Minibinder variants against a CinA C-terminal domain-containing protein

The binder covers a mostly helical surface on its target, a CinA C-terminal domain-containing protein from Gammaproteobacteria. Helices from the two ends of the target chain present a hydrophobic patch, bordered by polar and positively charged side chains, including lysines from a nearby strand.

Target sequence: MDYKLAKFTGALGKLLLEKKYQLAVAESCTGGWLSKVITDVRGSSEWFNYGFVVYSDQAKHKLLGVSPELIATYGAVSAETVIAMAQGAVAKSGSDLAIAISGIAGPDGGTPDNPLGTVWFGWAFPDGSTKAKRKLFPGHRSVVRYHAVRIALIITTNMLQKYQ

Starting binder, 63 residues: SPVARKEARLAKKGAKIAREAGVTDPDLIQFLQDLIVEAGEDGLNDKQIVKRFLDIMKIVDAQ

The predicted pose of the binder on its target:
Amino acid sequence: MDYKLAKFTGALGKLLLEKKYQLAVAESCTGGWLSKVITDVRGSSEWFNYGFVVYSDQAKHKLLGVSPELIATYGAVSAETVIAMAQGAVAKSGSDLAIAISGIAGPDGGTPDNPLGTVWFGWAFPDGSTKAKRKLFPGHRSVVRYHAVRIALIITTNMLQKYQ
Amino acid sequence: SPVARKEARLAKKGAKIAREAGVTDPDLIQFLQDLIVEAGEDGLNDKQIVKRFLDIMKIVDAQ
């Protein structure tokens, strides 16, 4: 099913191994799908050992140290929250970088400011810098989640080439 | 909008590069188009984008 993503994920893994980087992921709306796609790739344990599924605000706090006050202020689907999730994933795993994903896949939970299909991505990099990106994906729940997994892989691959 | 026109231009460029490289797999074409749109949002110029695609394609083809 996810074999179409295997070549893209394998390319990411080769870039990570060339740099001697370990990757962690923190997943909310994707529910472990990114981690599953990564672990489908032969040899991925050489560069990926930690996937955090934080499917509630409490889990974001307890597992990744995301401040409850930050979530109350900015919401769980925000630049601030995914940055904190990515930083927490690096801190808890000792990985060199992390990807964090939080979004509104539907069918419920959309607001005027965060409509259905809104997904925030966060990165924490080895130099301590962070980045966040927002995407608005079309389609129903499973389509939004698939796009989130796919785009996370693509953007991370791009960013790793930028750090050469 | 100017943003939409830039994204459309970048997506067309990705499809052209894929065609010229002999890539026919629709999933690889879509990957290149998304990669080019994302790289353009990060401010990469056309030369940097082409190089990035070719580097990634070498990695993909080596598997």

At the start, the binder's second helix runs from target Lys4 and Phe8 across Ile154 to Lys133 and Lys135. Its third helix lies against target Ala11, Leu15, Thr157 and Gln161. All structures and binding outcomes here are computational estimates, with outcomes drawn from predicted interface scores, and none has been measured. Each step makes one replacement in the reference, the best binder so far, and is judged against it.

Arg52Thr, in the third helix, is inferior by the score and is not kept. The arginine only grazes target Asn158, Gln161 and Lys162. With threonine the complex cannot be modelled reliably, so there are no new contacts to explain the drop.

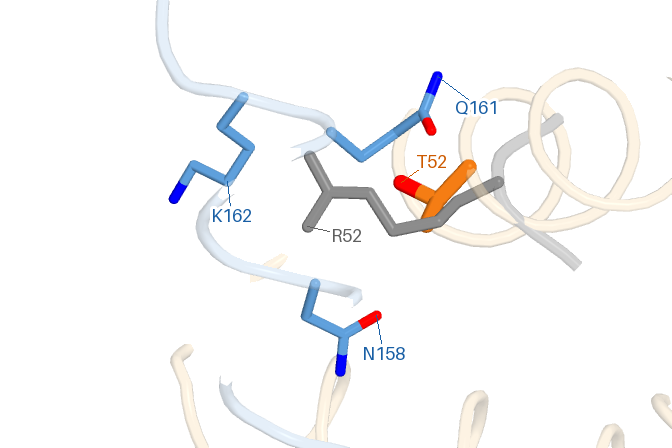
Arg52Thr beside target Asn158, Gln161 and Lys162, with the old side chain gray, the new one orange and target residues blue. Here and below, any dashes link polar atoms that lie close in one sampled model; a bond that most other predictions lack is treated as absent in the text.

Phe31Asp, in the second helix, is far superior by the score and gives a new reference. The phenylalanine rests against target Phe8 and Ile154. Aspartate touches both and adds a salt bridge to target Arg150, which suggests that this edge of the patch rewards a complementary charge more than an aromatic ring. Elsewhere, binder Asp42 gains a hydrogen bond to target Asn158, while binder Ile56 and Gln63 reach target Phe8 and Lys7, respectively.

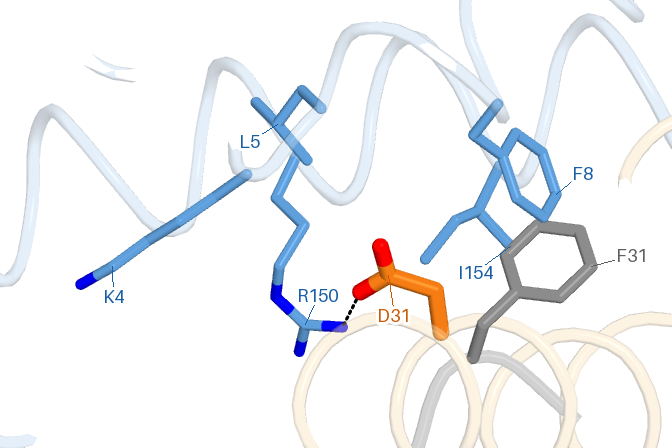
Phe31Asp among target Lys4, Leu5, Phe8, Arg150 and Ile154.

Asp55Tyr makes the design far inferior by the score. This third-helix aspartate merely brushes target Gln161, and the tyrosine variant has no dependable placement on the target. A bulky ring may be hard to accommodate here, or the lost charge may matter.

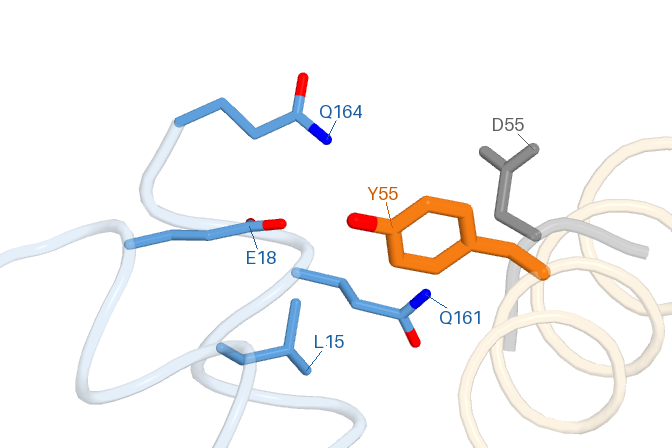
Asp55Tyr with target Leu15, Glu18, Gln161 and Gln164.

By the score, Asp61Leu is far superior, and it is carried forward. Both side chains only skim target Lys7, so direct contact does not explain the gain. Leucine favors helices and may steady the end of the third helix. Other contacts shift: binder Leu32 meets target Phe8, binder Asp34 meets target Ile151, and binder Asp42 moves its salt bridge from target Lys133 to Lys162. Binder Arg52 loses a hydrogen bond to the backbone of target Asn158, and binder Ile56 leaves Phe8.

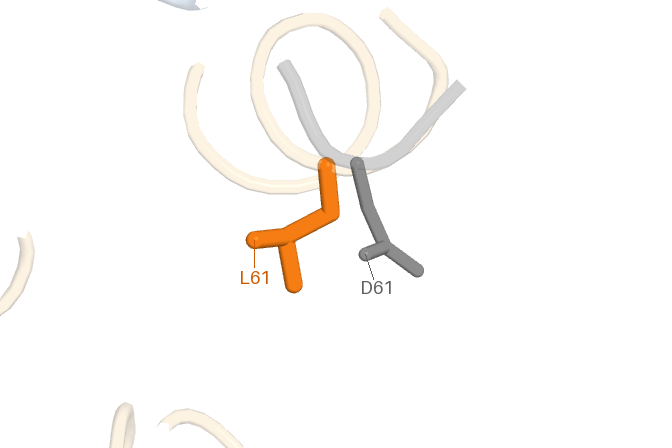
Asp61Leu, with no target residue near enough to be drawn.

Glu38Ile, in the second helix, is superior by the score and joins the reference. Glutamate forms salt bridges with target Lys133 and Lys135 and touches Ile155. Isoleucine gives up the bridges to sit against target Ile154, Ile155 and Asn158, while binder Val60 loses target Ala11. The added hydrophobic packing probably outweighs the lost charge pairs, especially as binder Glu41 still engages both lysines.

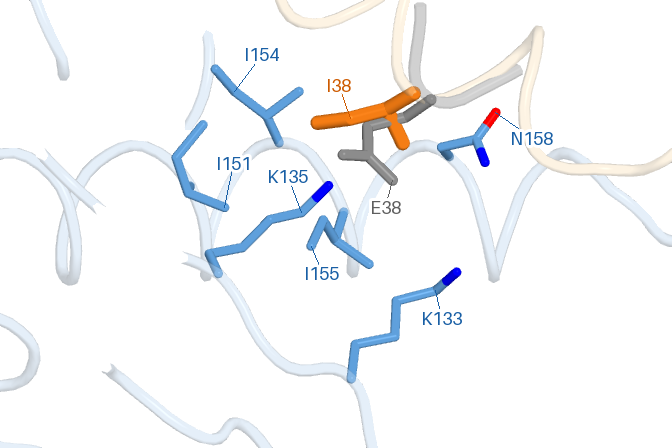
Glu38Ile amid target Lys133, Lys135, Ile154, Ile155 and Asn158.

With Glu41Trp, the design is inferior by the score. Tryptophan lies against target Lys133, Lys135 and Ile155, but cannot make the glutamate's salt bridges to the lysines. This end of the second helix appears to need a negative charge more than extra contact area.

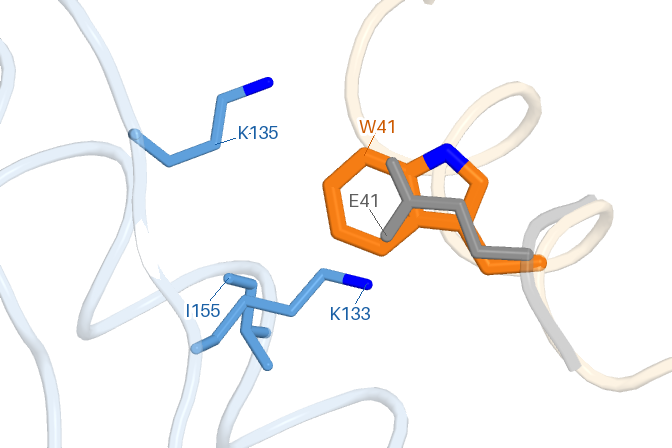
Glu41Trp next to target Lys133, Lys135 and Ile155.

The score ranks Ile56Met as inferior to the reference. Isoleucine contacts target Thr157, Asn158 and Gln161, whereas methionine misses Thr157. Binder Arg52 loses its hydrogen bond to Asn158 and its packing against Gln161, and sits near the like charge of target Lys162. Binder Ile59 also leaves target Leu15, although binder Leu28 gains target Lys7. The longer, more flexible side chain may disturb how the third helix sits.

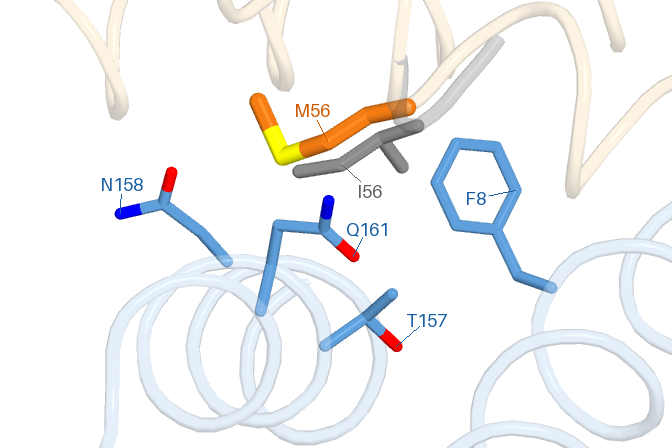
Ile56Met with target Phe8, Thr157, Asn158 and Gln161.

Asp42Asn, in the loop after the second helix, is inferior by the score. Aspartate hydrogen-bonds to target Asn158, while asparagine makes only glancing contact with target Lys162. Binder Leu28 picks up target Lys7. Since the two side chains are similar in size, the charge probably helps hold this loop against its lysine-rich surroundings.

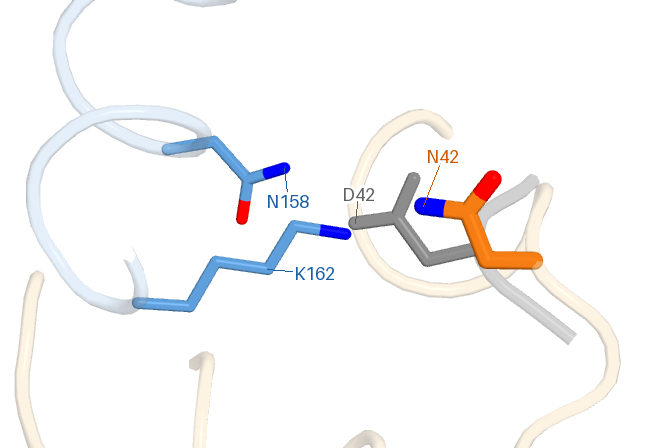
Asp42Asn near target Asn158 and Lys162.

Ile56Val comes out about level by the score and is not adopted. Valine retains target Gln161 but loses Thr157 and Asn158. Binder Arg52 lets go of Asn158 and Gln161, and binder Ile59 of target Lys14, while binder Leu28 and Leu35 gain target Lys7 and Asn158, respectively. Several losses are shared with methionine, so those alone cannot explain that variant's decline. A compact, branched shape may be what counts.

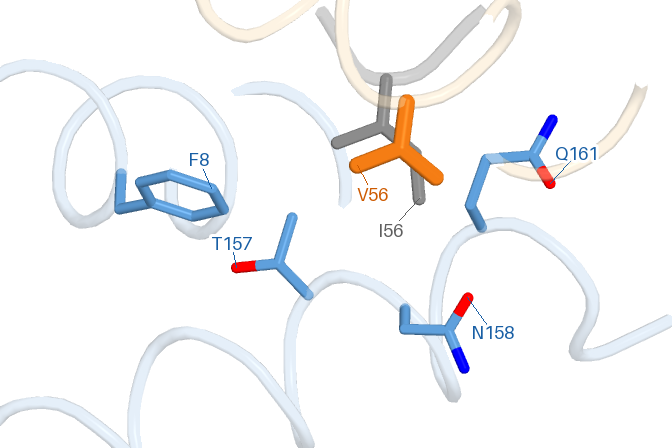
Ile56Val alongside target Phe8, Thr157, Asn158 and Gln161.

Arg52Asp is far inferior by the score. In the current reference, the arginine hydrogen-bonds to target Asn158 and lies along Gln161 and Lys162, whereas aspartate scarcely reaches Lys162. Binder Asp34 loses target Ile151, binder Ile38 loses Asn158, and the salt bridge with target Lys133 passes from binder Glu41 to Asp42. Binder Asp31 gains packing against target Arg150. Taken with the threonine step, this suggests that reach matters more here than a charge opposite to the nearby lysine.

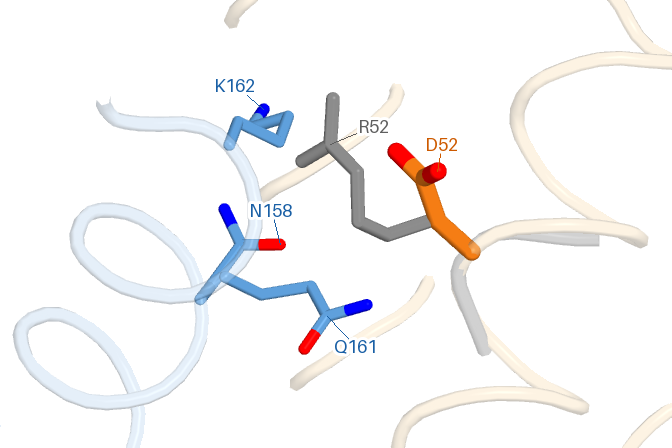
Arg52Asp beside target Asn158, Gln161 and Lys162.

Leu61Trp yields a design far inferior by the score. Leucine grazes target Lys7, and tryptophan finds no consistent partner. Binder Asp27 loses its salt bridge with target Lys4, and binder Leu28 and Leu32 both leave target Phe8. New contacts from binder Asp31, Leu35 and Ile38 to target Lys4, Asn158 and Lys133, respectively, apparently do not compensate. Hydrophobicity alone seems insufficient at position 61, where the large ring may shift the binder indirectly.

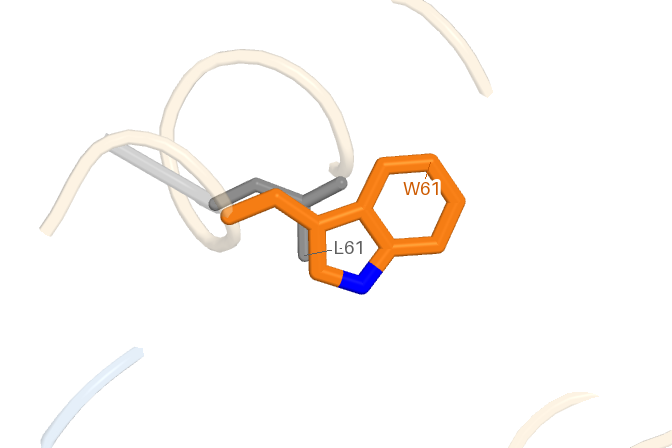
Leu61Trp, with no target residue within drawing distance.

By the score, Leu32Ile is far inferior. Leucine packs against target Phe8 from the second helix, but isoleucine hardly meets the ring. Binder Glu41 also loses its bridge to target Lys133, though binder Leu35 gains target Asn158 and binder Asp55 gains target Gln161. The side chains are isomers, so branching closer to the backbone probably spoils the fit.

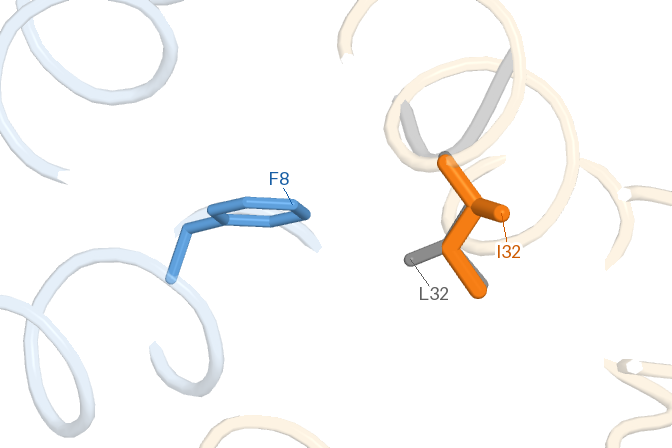
Leu32Ile and target Phe8.

Gln30Lys leaves the score essentially unchanged, and the reference stands. Both side chains make only marginal contact with target Arg150, consistent with a peripheral position on the second helix.

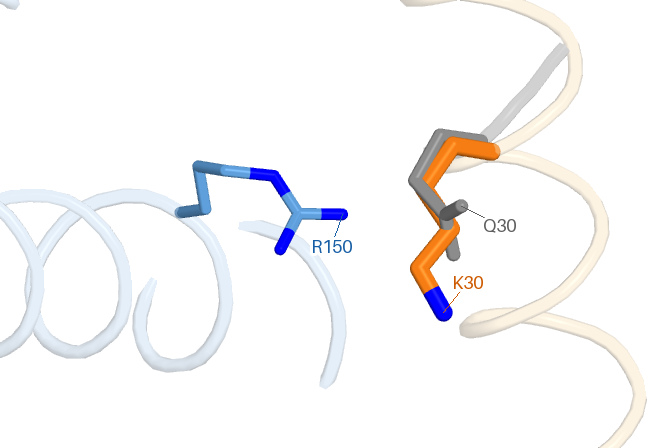
Gln30Lys near target Arg150.

Ala39Ile is roughly equal by the score and is left out. Like alanine, isoleucine only brushes target Asn158, and the neighboring binder Ile38 loses its contact with that residue. The extra bulk seems to find nothing useful to fill.

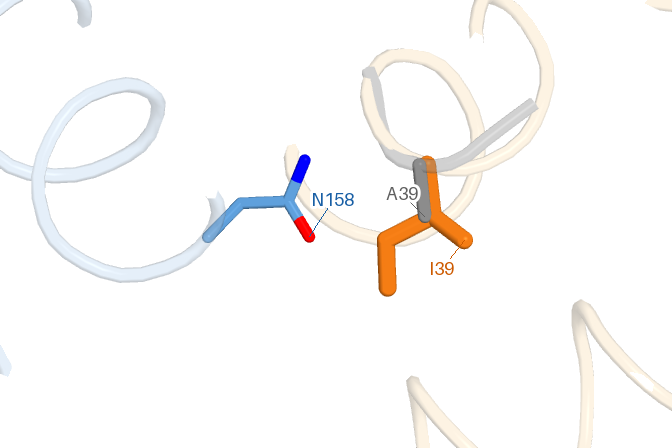
Ala39Ile beside target Asn158.

The score puts Gln30Arg on a par with the reference, so glutamine stays. Where glutamine skims target Arg150, arginine brings a like charge close to it. Any repulsion appears small, perhaps because solvent screens it at this edge.

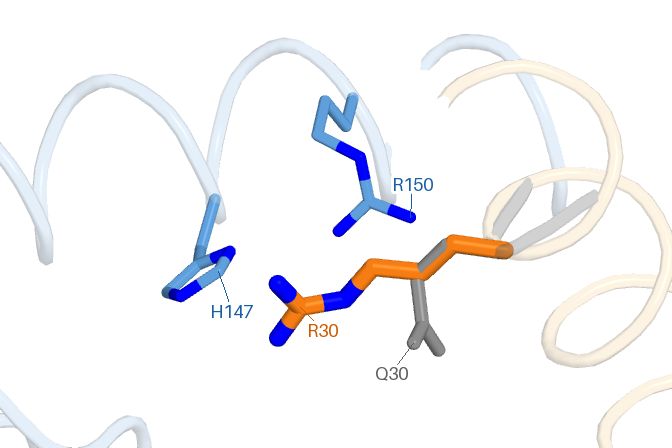
Gln30Arg with target His147 and Arg150.

Ile56Tyr is far inferior by the score. Isoleucine fits against target Thr157, Asn158 and Gln161, while tyrosine gives no trustworthy model of the complex. Crowding is a plausible cause, given that valine is tolerated and the longer methionine is disfavored.

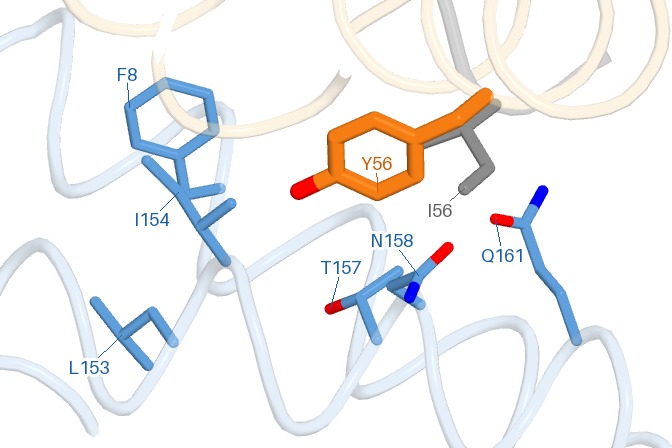
Ile56Tyr among target Phe8, Leu153, Ile154, Thr157, Asn158 and Gln161.

Asp25Gln, in the loop before the second helix, proves inferior by the score. Neither residue keeps a stable contact with the target, so the interface offers no explanation. Aspartate often caps the start of a helix and might do so here.

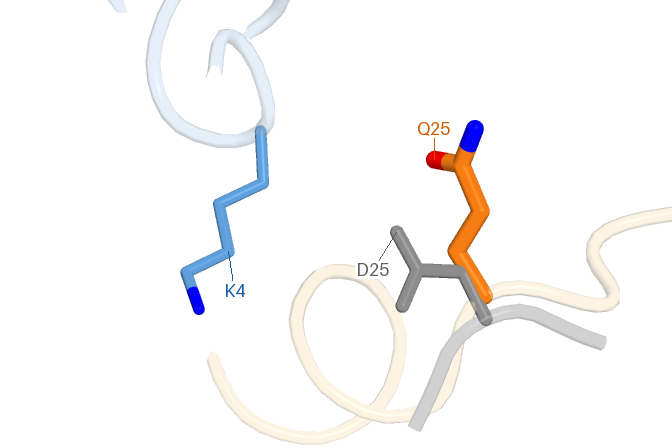
Asp25Gln with target Lys4.

Ile59Leu is about even by the score and is not retained. Either side chain rests on target Ala11, Lys14 and Leu15, suggesting that this third-helix site accepts both branching patterns.

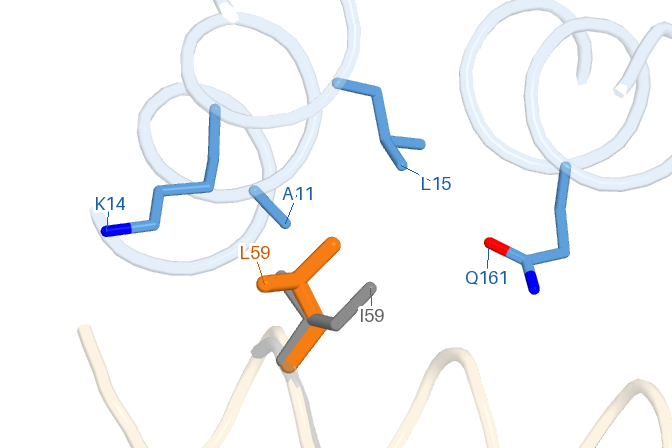
Ile59Leu near target Ala11, Lys14, Leu15 and Gln161.

The best design overall carries Phe31Asp, Glu38Ile and Asp61Leu. It is far superior to the start by the score, and its interface is predicted with confidence.

Final binder: SPVARKEARLAKKGAKIAREAGVTDPDLIQDLQDLIVIAGEDGLNDKQIVKRFLDIMKIVLAQ

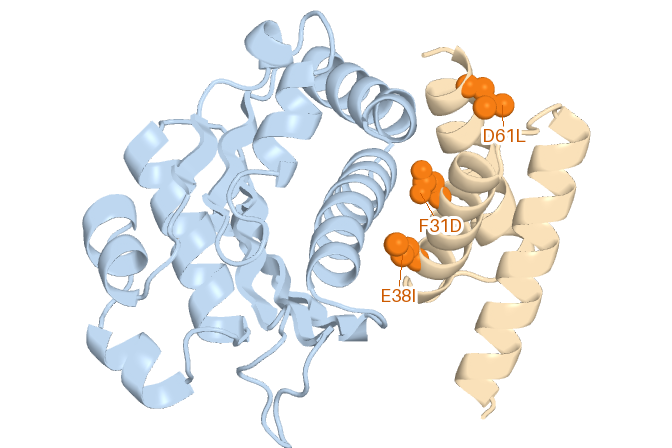
The whole final complex, with the target pale blue, the binder pale orange and side chains that differ from the start as orange spheres.

The predictions favor a binder with closely fitted aliphatic side chains over the hydrophobic patch and acidic ones around it. Binder Leu28, Leu32 and Leu35 gather at target Phe8, with leucine strongly preferred to isoleucine at position 32. Binder Ile38 covers target Ile154 and Ile155, position 56 suits isoleucine or valine, and position 59 takes isoleucine or leucine. Around the rim, binder Asp27 pairs with target Lys4, binder Asp31 and Asp34 with target Arg150, and binder Glu41 with target Lys133 and Lys135. Binder Asp42 and Arg52 both hydrogen-bond to target Asn158.

The predictions also favor binder Leu61 and Asp25 despite little or no direct contact, while positions 30 and 39 are indifferent to the replacements tried. They weigh against large aromatics at binder positions 31, 41, 55, 56 and 61, methionine at 56, short side chains at 52, and removing the negative charge at 41 or 42.